Side-chain swaps in a minibinder for an Asgard nucleotide hydrolase

The target was 2'-deoxynucleoside 5'-phosphate N-hydrolase 1 from the Asgard group, possibly a single domain of that protein. The site spanned two helical stretches and the strand and loop between them.

Target sequence: MIKREKNVYIACSMIKATQLDFSLLDILVKFAESQGYNPFVPGKMEDATSKEVFERDMNWLQQSARIIADVNEPSHGVGMEIMYALQNDMPVICLLNEKNRPLSRMVEGSPNTVVLMYHSKAEIEEKLNKFNLDKTKILFCSNCDNKTIHLDNYCLKC

Starting minibinder, 70 residues: SLIEFVVRAYREEGVSARALVRFLMGQYPPSEEIPEKAEEILARVDEAEGDEDRQEELLREYYAFLEERR

In silico complex, binder last:
């Protein structure tokens, strides 16, 4: 199995494969791979049972060190995955088109998340290029008195 | 079907074969063979850049491999 520390779980809020934004998926896969990471996209097959979906997705998530999340649609599943990430010191980069505001305050307020707002997909690429996944980490922030998401030792929550 | 959906996304919506390999693998229960095969397929996808027929063949080859693990 490929080492966990180089795996990225791509969390999508859509339930069905026909609802996936593949142009966004293409951007996120290319970004992760460009930085030496192995992206996983959780299953959207319609014929899986709920038990099968949960077990499959949690198994892929458990083999990952970080999440990149499409949060353009509310999703209980993405919220559960972000909570798992919080409890396991996994940084989460969330992508939200401004037109789809507001985002859940539970997601936005979590210390392990950063939200990248965008208006167009070109803007996503530009904002993602400012991130180095190797330098995006959960570290203790004395100002926040908590473990928070950092980029290159700079806390992104304060 | 899953493969018909994937081929449509590839041919009609212009989604990269790389992204579709990553999408396909996530639809199946994890095993050590799934990521290993994906890396082999992706290397051949890269070699076939610009050859749509060949890249579709590779997507179908990976799908067939994955179906054995359903």
């Amino acid at each position: 199995m490929i080492k966990r520390e180089k795996n990225v779980y791509i969390a999508c809020s859509m339930i069905k494969a026909t609802q996936l934004d593949f142009s966004l998926l293409d951007i996120l896969v290319k970004f992760a791979e460009s930085q030496g990471y192995n992206p996983f996209v959780p299953g959207k097959m319609e014929d899986a049972t709920s038990k099968e979906v949960f077990e499959r997705d949690m198994n892929w998530l458990q083999q990952s060190a970080r999440i990149i999340a499409d949060v353009n649609e509310p999703s209980h599943g993405v919220g559960m995955e972000i909570m798992y990430a919080l409890q396991n010191d996994m940084p989460v980069i969330c992508l939200l088109n401004e037109k789809n505001r507001p985002l859940s305050r539970m997601v936005e307020g979590s210390p392990n998340t950063v939200v990248l707002m965008y208006h167009s997909k070109a803007e996503i690429e530009e904002k993602l290029n400012k991130f180095n996944l190797d330098k995006t980490k959960i570290l203790f922030c004395s100002n926040c008195d908590n473990k928070t998401i950092h980029l290159d030792n700079y806390c992104l929550k304060c | 079907s899953l493969i018909e959906f994937v081929v449509r996304a590839y041919r009609e919506e212009g989604v990269s074969a790389r992204a579709l390999v990553r999408f396909l693998m996530g639809q199946y229960p994890p095993s050590e063979e799934i990521p290993e095969k994906a890396e082999e397929i992706l290397a051949r996808v890269d070699e076939a850049e610009g050859d749509e027929d060949r890249q579709e063949e590779l997507l179908r080859e990976y799908y067939a491999f994955l179906e054995e693990r359903r």

In the starting design, the binder's second helix lay across the target's F22, D26, V29 and E33 and continued past P39 and F40 to the G43–M45 loop and W60. All structures and binding effects described here were computed, with nothing measured. Each variant was compared with the reference, meaning the best design up to that point, and swaps always refer to binder residues.

G26→Q, in the second helix, was strongly disfavored by the calculation. The glycine had formed a backbone-to-backbone hydrogen bond with the target's G43, and with glutamine the binder could not be placed reliably. Glycine lets a helix approach another surface very closely, so the longer side chain probably lacked room.

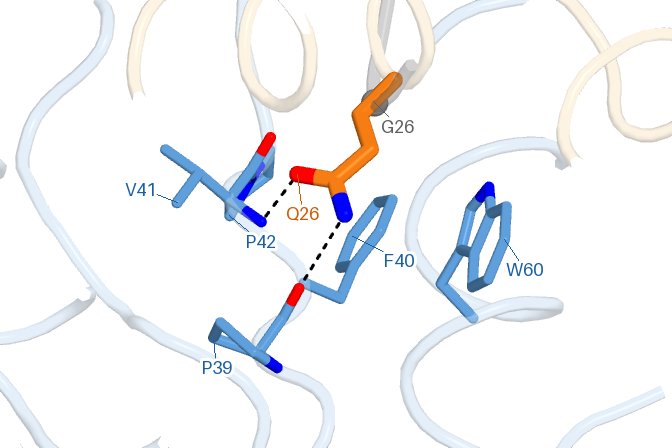
G26→Q near the target's F40, V41, P42 and W60, with the old side chain in gray, the new one in orange and target residues in blue. Each close-up shows one of several predicted models, with close polar atoms joined by dashes; the text follows the consensus of the predictions, so the two can differ.

R70→T, at the C-terminus, left predicted binding about the same. Arginine had formed a salt bridge with the target's D47, while threonine made no lasting contact. An ion pair on a mobile, solvent-exposed tail often contributes little, which may have been the case here.

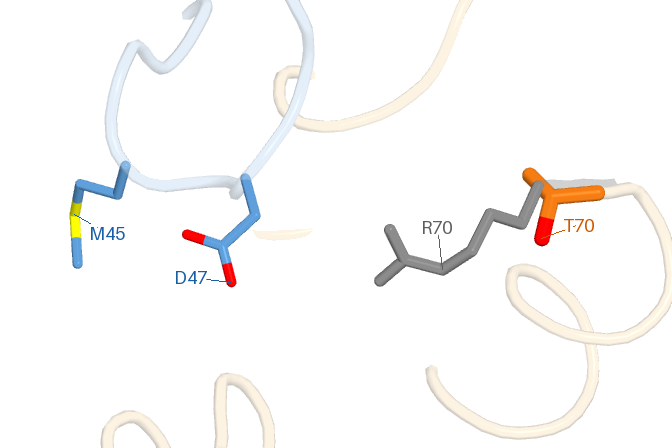
R70→T beside the target's M45 and D47.

At the other end of the chain, S1→G made no appreciable difference to the prediction. Serine had no stable hold on the target, and glycine only grazed the target's M45, so little was at stake.

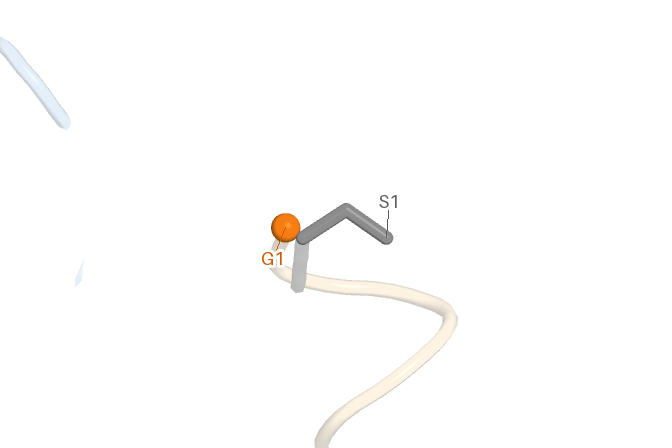
S1→G, with no target residue near enough to be drawn.

A variant combining R22→K in the second helix with E32→K in the third came out behind in the prediction. Arginine had rested against the target's V29 and P39 and formed a salt bridge with its E33. Lysine kept the bridge and P39 but lost V29, while binder position 32 largely withdrew from the target's M1. The binder's G26 also lost its bond to the target's G43, and its I34 left the target's W60. Keeping the charge at 22 did not protect this variant, although either swap could have been responsible.

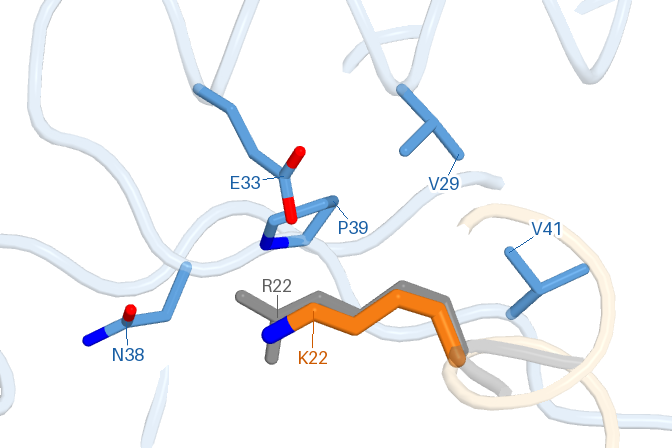
R22→K among the target's V29, E33 and P39.

With F23→H in the second helix and R70→K in the tail, the design was expected to be a weaker binder. Phenylalanine had lain against the target's A17 and L20, and arginine had paired with its D47. The variant gave no trustworthy bound arrangement. Histidine is more polar than phenylalanine and may have suited that nonpolar patch poorly.

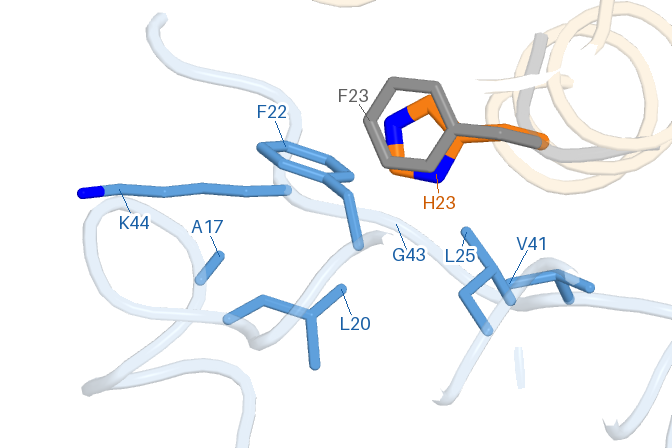
F23→H near the target's A17, L20, F22 and L25.

R70→K alone came out level with the reference in the prediction. Lysine did not maintain the salt bridge to the target's D47. Elsewhere, the binder's F23 picked up the target's M45 and its F5 lost the target's T18. The bridge again looked dispensable, which pointed to histidine as the likely problem in the preceding pair.

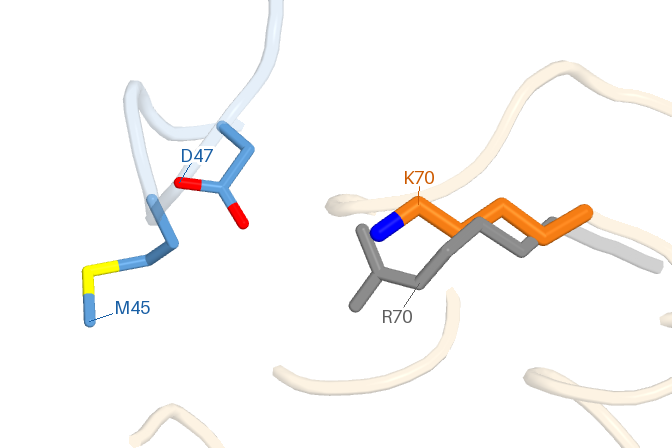
R70→K beside the target's M45 and D47.

The calculation neither favored nor disfavored F23→Y together with G26→S. Tyrosine stayed on the target's L20 and traded A17 for V41. In place of glycine's bond to the target's G43, serine nestled against V41 and P42, hydrogen-bonded to the V41 backbone and used its own backbone to bond with W60. The binder's F5, L20 and I34 lost touch with the target's T18, F22 and W60, respectively. A large ring at 23 and a small side chain at 26 seemed acceptable together, though opposing effects could have cancelled.

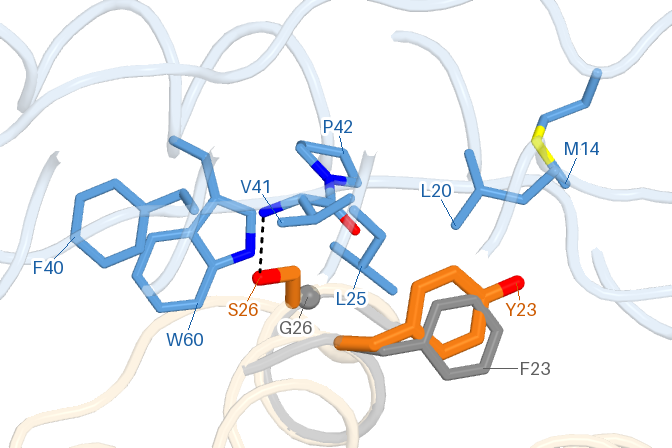
F23→Y and G26→S with the target's L20, V41, P42 and W60.

R22→I with F23→R fell far behind in the prediction, and no dependable complex emerged. Isoleucine could not replace arginine's salt bridge to the target's E33, and the new arginine brought a charge to where phenylalanine had met the target's A17 and L20. Reversing the polar and nonpolar character of these neighbors plausibly mismatched both, but their shares could not be separated.

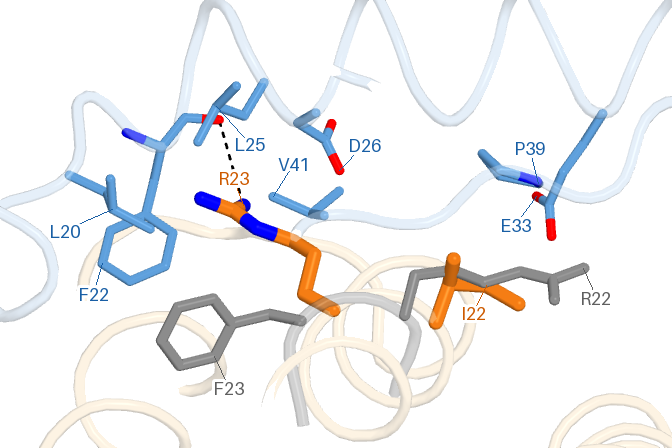
R22→I and F23→R near the target's L20, F22, E33 and P39.

R22→M by itself was disfavored by the calculation. Methionine retained the target's P39 but gave up V29 and the salt bridge with E33. Losses spread along the helix: the binder's L20 left the target's F22, and the backbone bonds from its G26 and Q27 to the target's G43 and R56 disappeared. A flexible nonpolar chain apparently did only part of arginine's job.

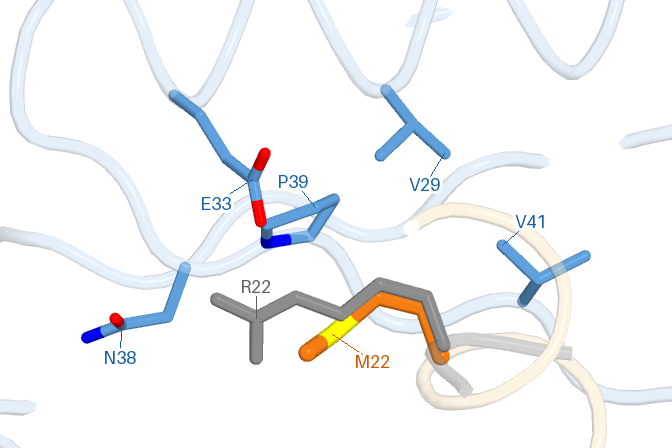
R22→M among the target's V29, E33 and P39.

Trimming the second helix with L20→A had little effect on predicted binding. Leucine had leaned on the target's F22, and alanine made no steady contact. The binder's F5 and V15 had also covered that ring, perhaps making the leucine redundant.

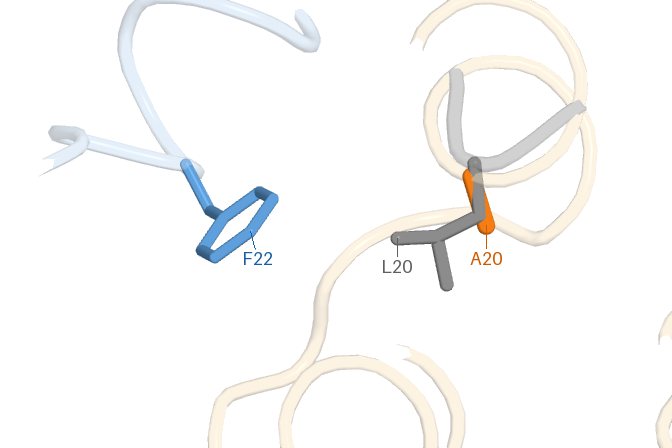
L20→A opposite the target's F22.

R22→Y with P29→M, the latter in the loop after the second helix, was expected to give a stronger binder, and this variant became the reference. Tyrosine kept the packing on the target's V29 and P39, lay against E33 and replaced the salt bridge with a hydrogen bond to it. Proline had only brushed the target's R56, whereas methionine stretched across E55, R56 and N59, whose side chains offer carbon surface beneath their polar tips. These gains came despite the loss of the bond between the binder's G26 and the target's G43, and of the contact between the binder's P35 and the target's I2. Either swap, or both, could have supplied the benefit.

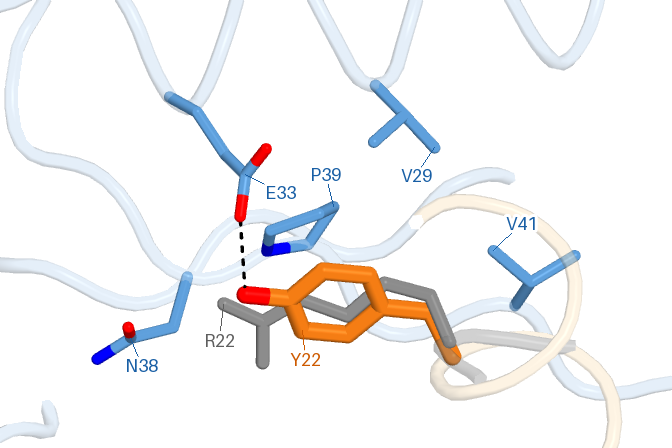
R22→Y among the target's V29, E33 and P39.

On this background, L20→I scarcely moved the prediction. Isoleucine dropped leucine's contact with the target's F22, much as alanine had, supporting the idea that binder position 20 was peripheral.

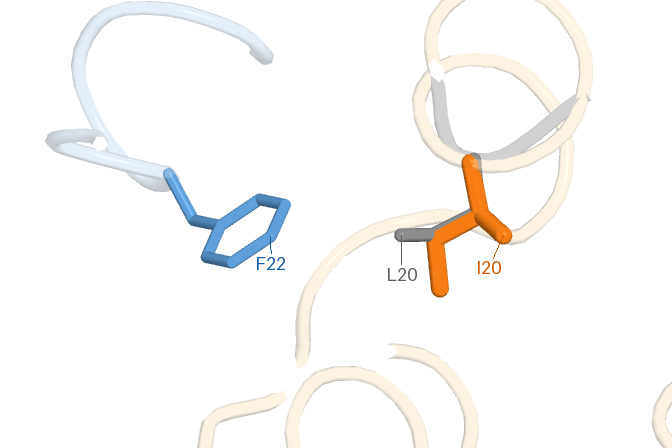
L20→I opposite the target's F22.

S1→G, repeated on the new reference, was again neutral in the calculation. Neither serine nor glycine engaged the target consistently at this free chain end.

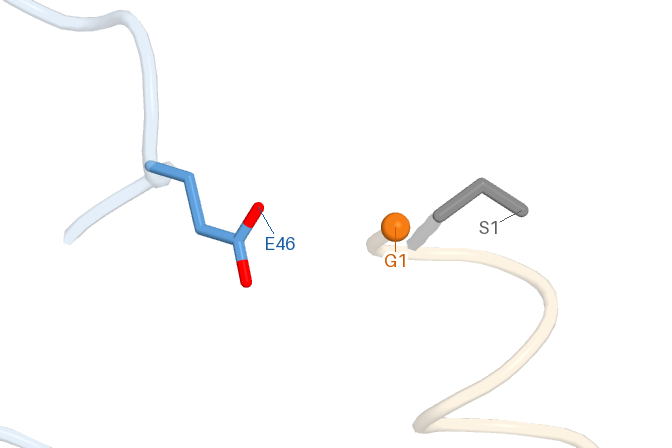
S1→G near the target's E46.

Y22→N came out behind in the prediction. Asparagine still touched the target's V29 and hydrogen-bonded to E33, but it lost the ring's packing on E33 and P39. The target's L25 shifted its contact from the binder's A19 to the binder's F23, and the binder's Q27 gained a bond to the backbone of the target's V41. Read alongside lysine and methionine, this suggested that position 22 needed both a polar link to the target's E33 and enough bulk to cover its V29 and P39.

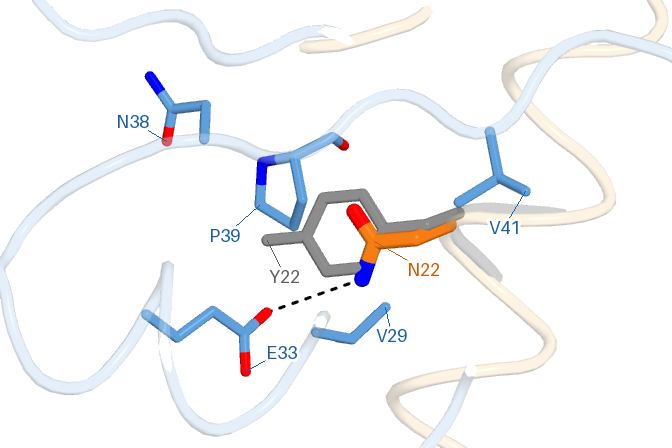
Y22→N among the target's V29, E33 and P39.

P35→M, in the third helix, was favored by the calculation and was carried forward. Proline had made only glancing contact with the target's M1. Methionine reached the target's I2, F40 and W60, and the binder's Q27 gained a hydrogen bond to the backbone of the target's M45. A long, adaptable nonpolar chain probably filled space beside the aromatic rings that proline could not reach.

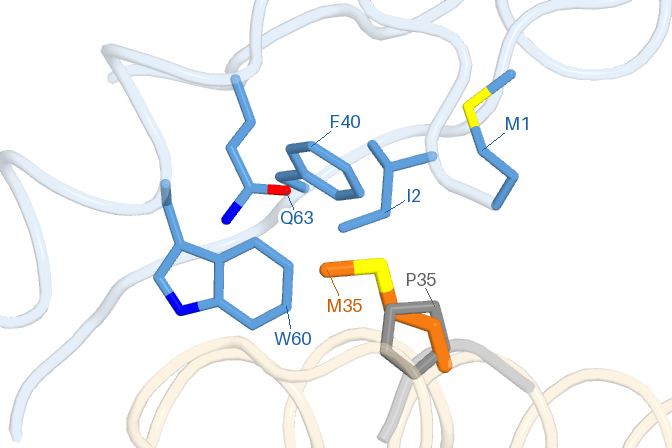
P35→M near the target's M1, I2, F40 and W60.

V15→I, in the loop before the second helix, was expected to bind about as well as the reference. Both branched side chains sat against the target's F22. The binder's F23 gained the target's M14, while its Q27 lost hydrogen bonds to the backbone of the target's K44 and M45. The extra carbon brought no evident advantage, and valine stayed.

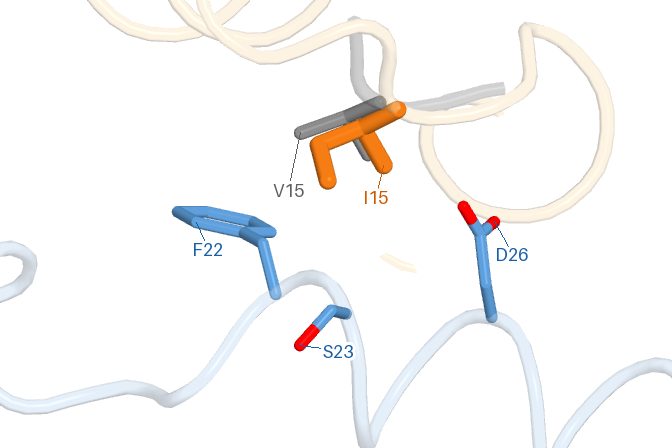
V15→I beside the target's F22, S23 and D26.

G26→E with Q27→A, at the end of the second helix, was expected to be a much weaker binder. Glycine's backbone had by then been bonded to the target's R56. Glutamate instead pressed against the target's F40, V41, P42 and W60 and bonded to the V41 backbone. Alanine kept glutamine's contact with the target's G43 and its backbone bond to R56, but lost the bonds to the K44 and M45 backbone. The binder's F23 and E39 gained the target's G43 and M1, respectively, and its A19 left the target's D26. Burying a charge in a tight, largely nonpolar spot was probably costly, and crowding would fit the earlier glutamine result, though the swap at 27 may have contributed too.

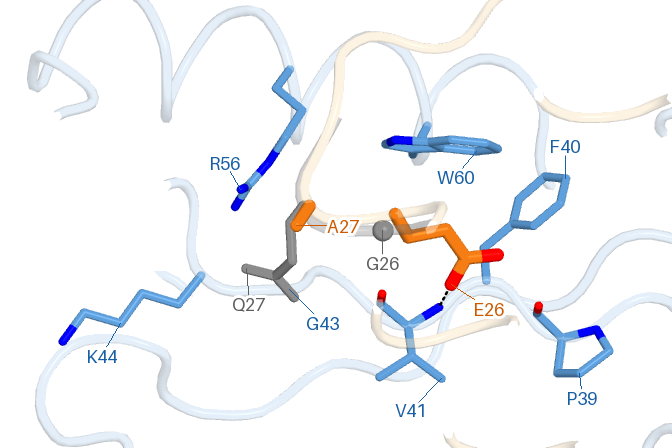
G26→E and Q27→A near the target's F40, V41, G43, K44, R56 and W60.

F5→A, in the first helix, came out ahead in the prediction and became the reference. Phenylalanine had touched the target's A17, T18, F22 and M45, while alanine merely skimmed F22. Meanwhile the binder's V15 gained the target's D26, and its F23 gained the target's F22 and L25, the latter no longer touched by the binder's A19. The contacts lost at position 5 did not explain the improvement. Possibly the bulky ring had kept the second helix from settling against the target.

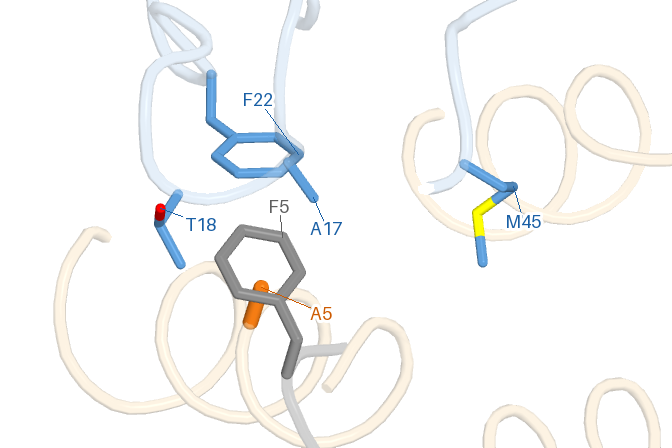
F5→A facing the target's A17, T18, F22 and M45.

F23→M was disfavored by the calculation. Phenylalanine had rested on the target's L20, F22 and L25. Methionine kept F22 and L25, lost L20 and added V41 and M45, so sheer extent of contact did not account for the result. A large, rigid, mostly nonpolar ring may have fitted better than a flexible chain, consistent with the tolerated tyrosine variant and the poorer histidine and arginine ones.

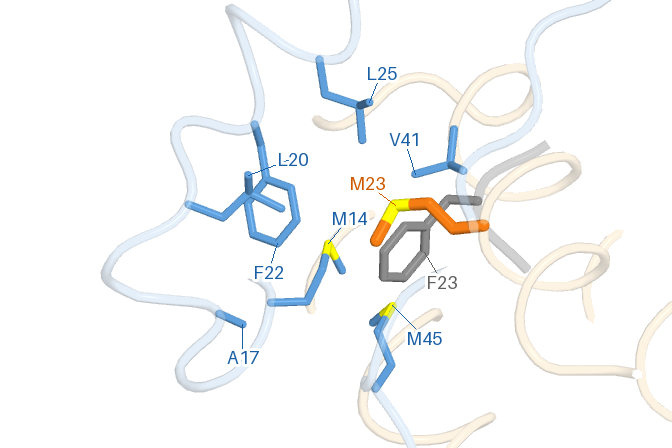
F23→M among the target's L20, F22, L25, V41 and M45.

The best design overall carried F5→A, R22→Y, P29→M and P35→M. It was expected to be a far stronger binder than the starting design, and its interface was modelled with confidence.

Final sequence: SLIEAVVRAYREEGVSARALVYFLMGQYMPSEEIMEKAEEILARVDEAEGDEDRQEELLREYYAFLEERR

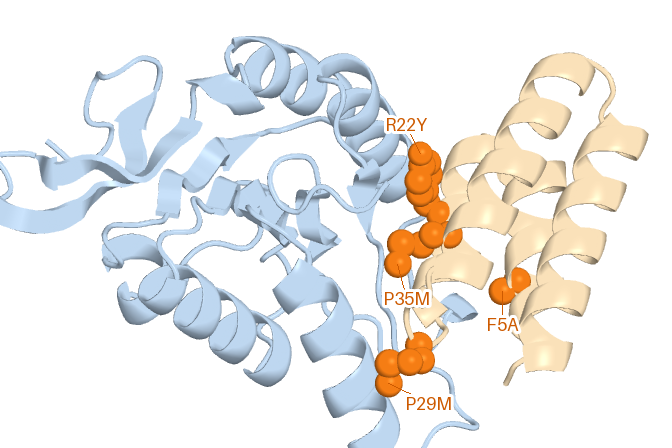
The whole final complex, with the target in pale blue, the binder in pale orange and the side chains that differ from the start as orange spheres.

For this target, the predictions favored an interface carried by the binder's second helix and the residues just beyond it. Binder position 22 did best with a large side chain that covered the target's V29 and P39 while bonding to E33, as tyrosine and arginine did. Position 23 suited a large aromatic ring against the target's L20, F22 and L25. Methionine at 35 was favored beside the target's W60, and methionine at 29, tested only alongside tyrosine at 22, extended the interface over the target's E55, R56 and N59. The binder's S16, R18, M25 and P30 held their contacts with the target's D26, E33, F40 and W60, respectively, but were never varied.

The calculations also favored leaving room, with alanine over phenylalanine at binder position 5 and glycine, or perhaps serine, at 26. They argued against long polar or charged side chains at 26, short or purely nonpolar ones at 22, and histidine, arginine or methionine at 23. The swaps tried at binder positions 1, 15, 20 and 70 made little predicted difference, even when they removed the tail's salt bridge.